# Fitting a minibinder to the face of a four helix bundle

The surface this minibinder covers is a mostly helical face of its target, a bacterial four helix bundle protein. It offers a tryptophan, tyrosines and several aliphatic side chains to pack against, interspersed with polar and charged groups. The 63-residue binder meets it mainly with its first and third helices.

Target sequence: MAIMTHKSLKVWQNAIRFVVDIYRITQSFSDEEKYGITSQMCRAAVSIPSNIAEGYGRLYEKEIIRFLYIALGSASELETLLIVSSELKFIDELKFDELKDKNIEIIKMLSGLIRSIDNKNDSKDKEIL

Starting binder: SLLEALKKSLKKVEDKVPVDEEITKEAKKELAKIDDVESLLELMINFADKMIEKEEEKEEEEQ

Every structure here is predicted, and every verdict on binding is computed from the modelled interface rather than measured. Each step mutates the working design, the best variant so far, and is compared with it. Mutations always belong to the binder, and target residues are marked as such.

## 1. What does S9->H do in the first helix?

Result: The ranking is about the same, so serine stays. Histidine keeps the hydrogen bond to target W12, adds one to target S50 and rests against target P49 and S50. Some packing disappears elsewhere, which may offset these additions.

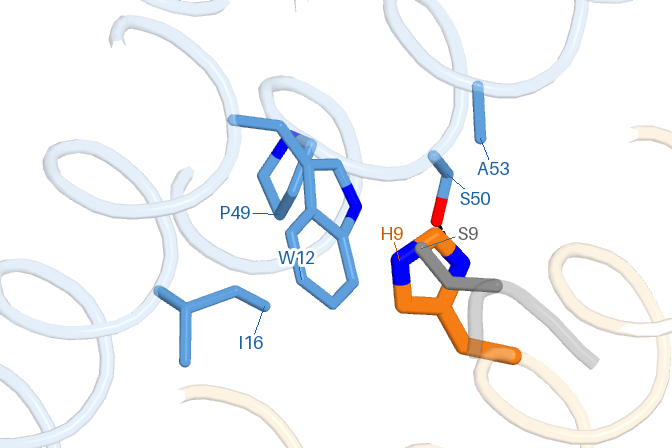
S9->H near target W12, P49 and S50, with the old side chain gray, the new one orange and target residues blue. Throughout, dashed lines are the polar contacts of just the one model drawn; the text goes by what most predictions agree on, which may be fewer bonds.

## 2. How does L2->R fare near the binder's N-terminus?

Result: Predicted binding is essentially unchanged, and leucine remains. It lies against target Y23 and V46, whereas arginine meets target C42. Arginine's long carbon stem may supply comparable packing.

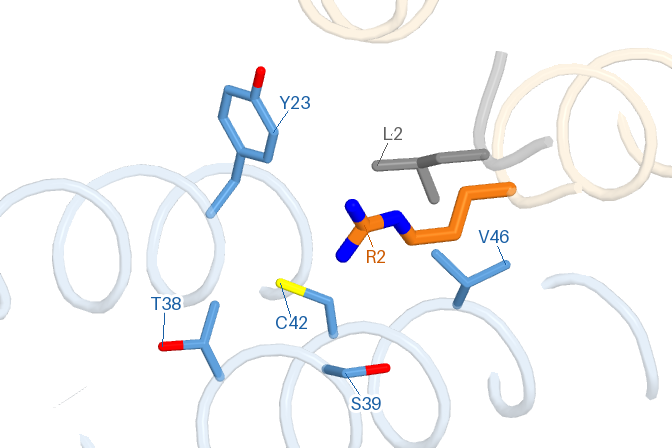
L2->R beside target Y23, C42 and V46.

## 3. What happens with L10->P in the first helix?

Result: The variant ranks lower and is dropped. Leucine only grazes target W12, but with proline the binder cannot be placed reliably. Proline lacks the backbone hydrogen that a helix uses for bonding, so it probably disturbs the helix presenting the neighboring interface residues.

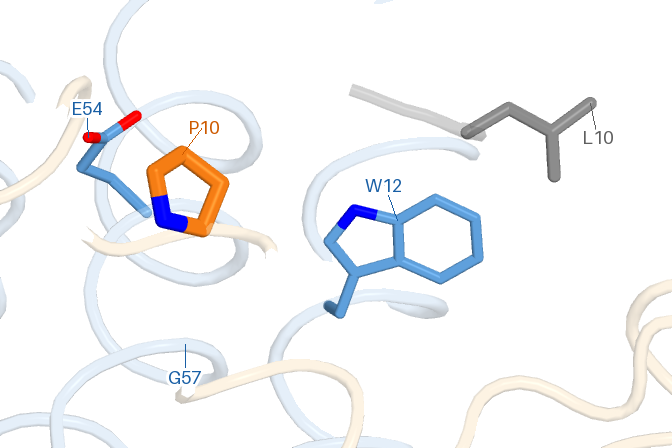
L10->P laid onto the earlier design's pose, near target W12, E54 and G57.

## 4. What about E55->L in the third helix?

Result: This mutation is predicted to boost binding and joins the working design. Glutamate hardly reaches target A2 and T5, while leucine settles against target T5 and H6. A nonpolar side chain seems better suited to covering their carbon surfaces. Elsewhere, binder V13 and P18 pick up target M4 and I3, respectively, and binder K16 forms a backbone hydrogen bond with target M4.

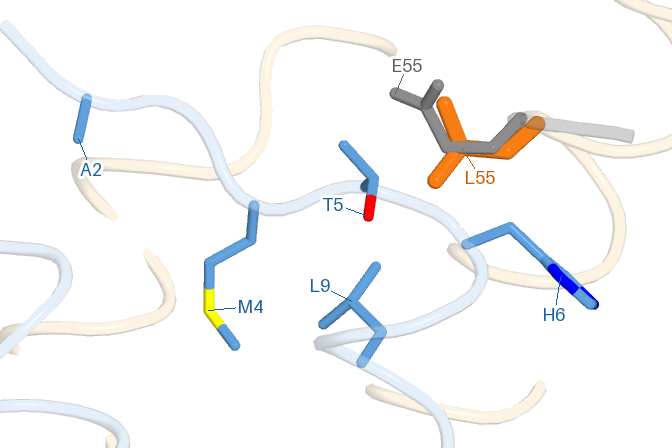
E55->L among target A2, T5, H6 and L9.

## 5. How do S9->F and I45->L work together?

Result: The pair is predicted to weaken binding, and neither is kept. In the first helix, phenylalanine replaces serine's hydrogen bonds to target W12 and the target P49 backbone with packing against target W12 and S50. In the third, leucine still touches target I16 and R17, but the backbone hydrogen bond to target Q13 goes. Lost polar contacts may matter, though either mutation could be responsible.

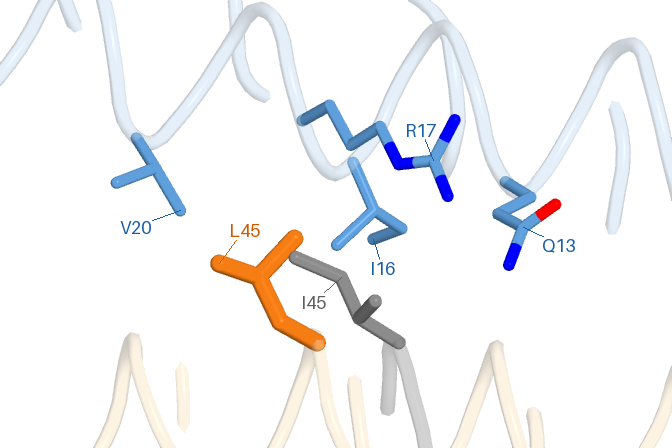
I45->L beside target Q13, I16 and R17.

## 6. What comes of V13->L with D49->E?

Result: The variant ranks about level, leaving the working design as it is. Leucine in the first helix retains target W12 and A53 and trades target M4 for L9 and Y56. Glutamate in the third helix preserves the hydrogen bond to target Q13 but loses aspartate's salt bridge to target R17. The effects could cancel, or both could be small.

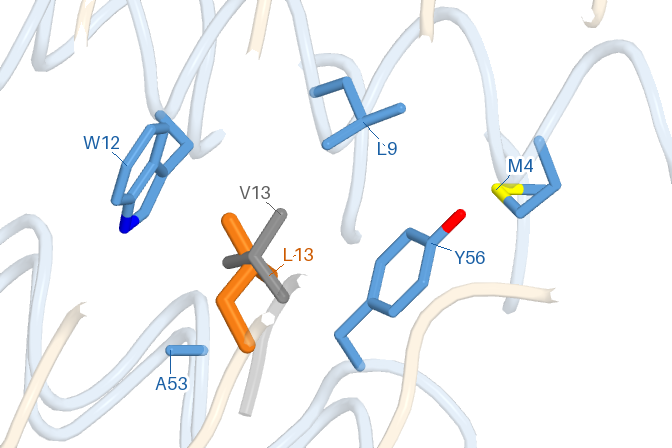
V13->L among target M4, L9, W12, A53 and Y56.

## 7. What if L2->R accompanies V13->L?

Result: This combination ranks lower and is set aside. Arginine keeps target Y23 while exchanging target V46 for C42. Leucine reaches target Y56 instead of M4, and binder K16 and P18 lose links to the target's N-terminal loop. Each mutation has appeared in a variant that ranked level, and the contacts do not clearly explain the drop.

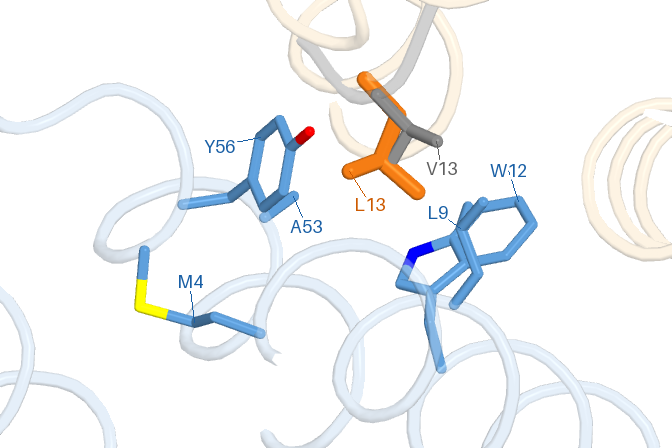
V13->L with target M4, W12, A53 and Y56.

## 8. How does V13->W fare on its own?

Result: Predicted binding hardly moves, so valine stays. The large indole ring keeps target W12 and A53 and extends to target S8, L9 and Y56, but contacts with target M4 and I3 are lost. This position apparently has room for bulk without profiting from it.

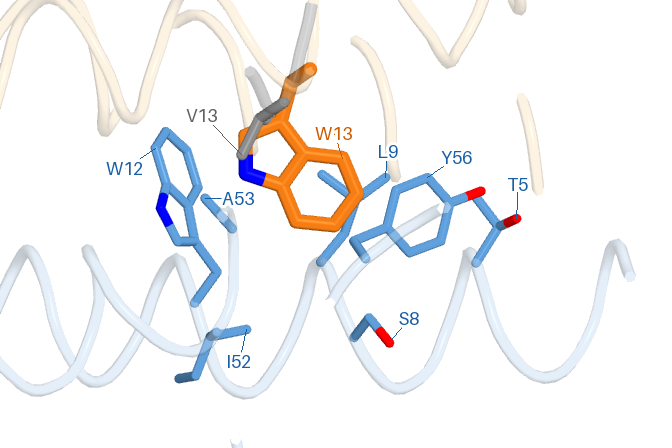
V13->W among target S8, L9, W12, A53 and Y56.

## 9. What does A48->I do in the third helix?

Result: It is predicted to diminish binding sharply and is rejected. Alanine's methyl group sits against target W12 and Q13, while the isoleucine variant has no dependable bound arrangement. The helices probably approach too closely here for a branched side chain.

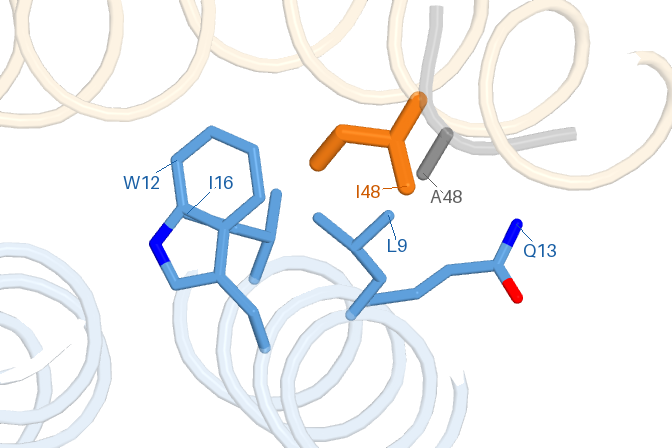
A48->I near target L9, W12, Q13 and I16.

## 10. What follows from L6->V in the first helix?

Result: The design ranks lower, and leucine is retained. Both side chains touch target V46, but the hydrogen bond from binder S9 to target W12 disappears. Valine is shorter and less favorable in helices, and either property could loosen the fit.

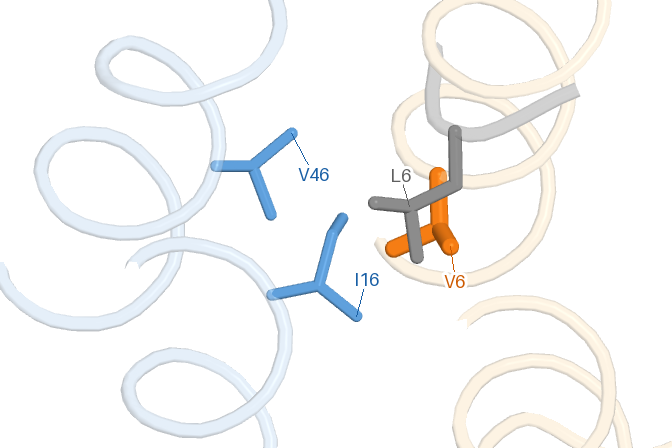
L6->V beside target I16 and V46.

## 11. How does A48->Q compare?

Result: Glutamine ranks far lower, so alanine remains. In place of alanine's packing against target W12 and Q13, the prediction offers no trustworthy placement of the binder. Polar glutamine and nonpolar isoleucine fare alike, suggesting that size is their shared problem.

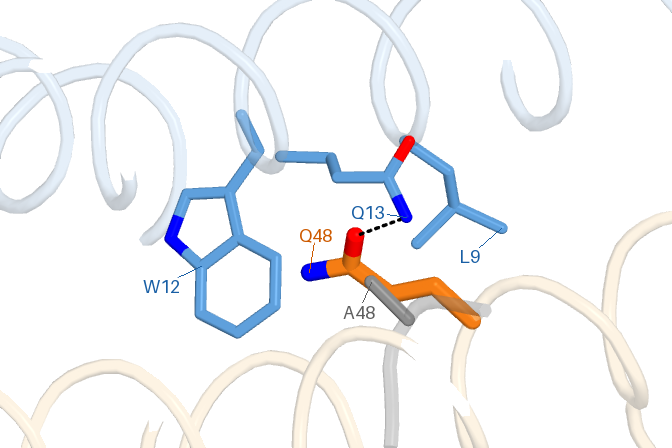
A48->Q near target L9, W12 and Q13.

## 12. What is the effect of L2->M with I52->W?

Result: Together they are predicted to diminish binding, and both are dropped. Methionine keeps leucine's partners and adds target C42. In the third helix, isoleucine spans target H6, L9 and K10, whereas tryptophan holds only target H6. A poorly fitting ring is a plausible cause, although this pair cannot isolate it.

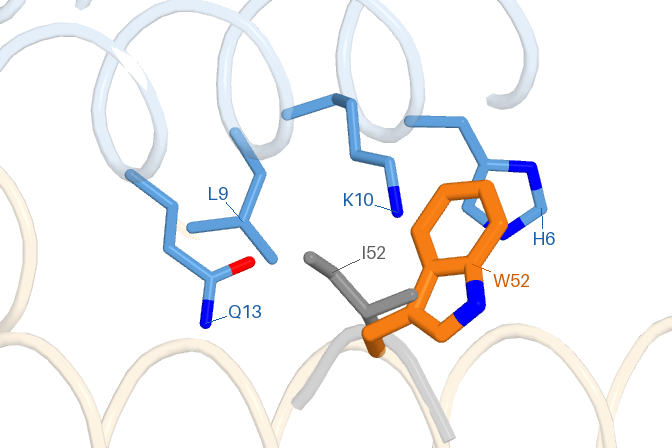
I52->W beside target H6, L9, K10 and Q13.

## 13. What does I52->Y do by itself?

Result: Tyrosine is predicted to weaken binding, so isoleucine stays. The ring touches target H6 and L9 but misses target K10, and binder V17 shifts from target L9 to M4. Alongside step 12, this suggests that a compact aliphatic side chain fits here better than a broad aromatic one.

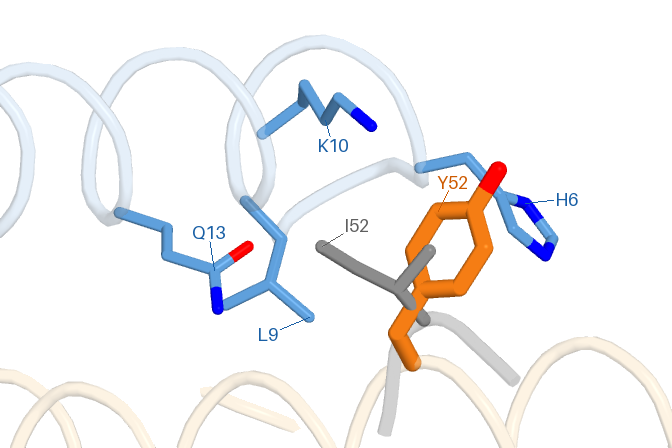
I52->Y beside target H6, L9, K10 and Q13.

## 14. How do K12->I and A48->S fare as a pair?

Result: The variant ranks far higher, and both mutations enter the working design. In the first helix, isoleucine keeps target A53 but gives up lysine's packing and salt bridge with target E54, which now pairs with binder K8. Serine preserves alanine's packing against target W12 and Q13 and adds a hydrogen bond to the latter. It seems small enough to bring a polar group into this tight spot, but neither mutation can be credited alone.

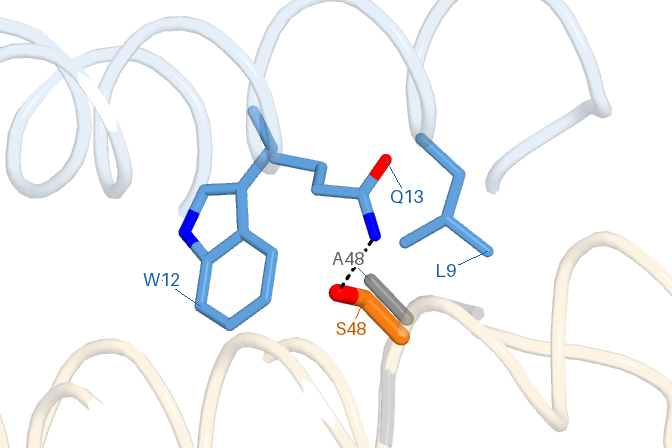
A48->S near target L9, W12 and Q13.

## 15. What changes with I12->L?

Result: Leucine ranks lower, and isoleucine is kept. Both rest against target A53, and leucine also reaches target E54. The contacts offer no clear explanation, though a difference between these isomers suggests that shape matters beyond hydrophobicity.

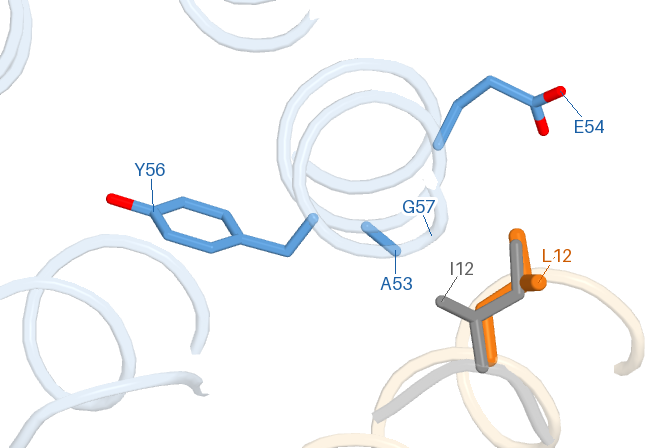
I12->L beside target A53, E54, Y56 and G57.

## 16. What happens with F47->W in the third helix?

Result: Tryptophan is predicted to strengthen binding and is carried forward. Phenylalanine has no consistent target contact, and the larger ring only brushes target L9 and W12, so the benefit may be indirect. Binder V13 regains target A53, binder L55 reaches target L9, and binder E59 hydrogen bonds to the target H6 backbone, while binder V17 and M51 lose some packing.

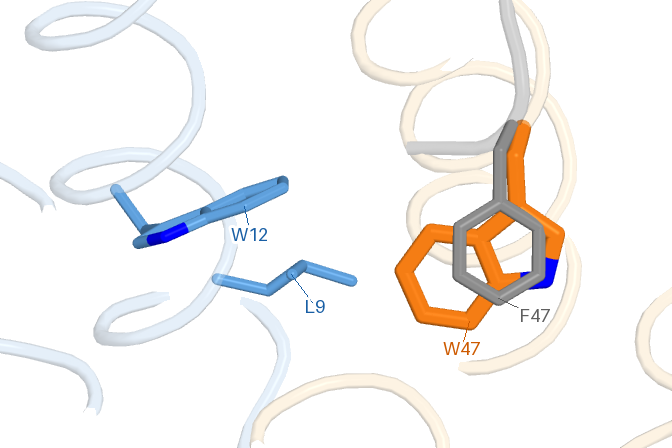
F47->W near target L9 and W12.

## What this target wants from a binder

The best design overall carries K12->I, F47->W, A48->S and E55->L, and it ranks far higher than the start, with a confidently predicted interface.

Final binder: SLLEALKKSLKIVEDKVPVDEEITKEAKKELAKIDDVESLLELMINWSDKMIEKLEEKEEEEQ

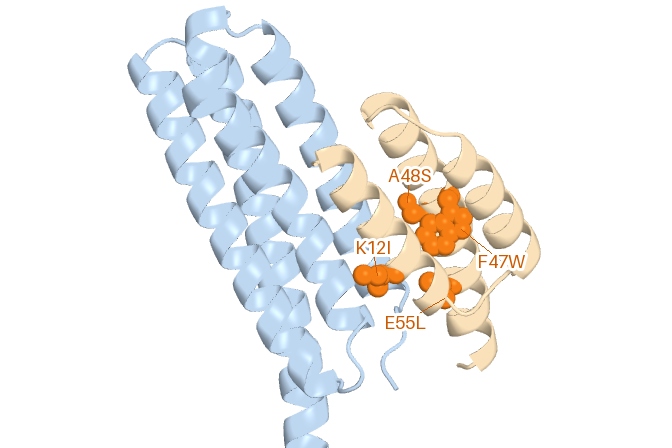
The final complex, with the target pale blue, the binder pale orange and side chains that differ from the start as orange spheres.

Along the binder's first helix, the predictions favor leucine over valine at position 6, against target V46, and isoleucine over leucine at 12, against target A53. Position 9 works with serine or histidine, both hydrogen bonding to target W12, while binder K8 pairs with target E54. Leucine at 2 and valine at 13 suffice, though both positions tolerate some change.

On the third helix, binder V37, L41, M44 and I45 provide nonpolar cover from target Y23 to W12, and binder D49 engages target Q13 and R17. The predictions favor a very small side chain at 48, with serine able to bond to target Q13. They also favor isoleucine at 52, leucine at 55 against target T5, H6 and L9, and tryptophan at 47 on the edge of the interface.

Above all, the predictions argue against bulk at binder position 48, followed by aromatic rings at 52 and proline at 10. Extra contacts alone are a poor guide, since a larger side chain can touch more of the target and rank no higher.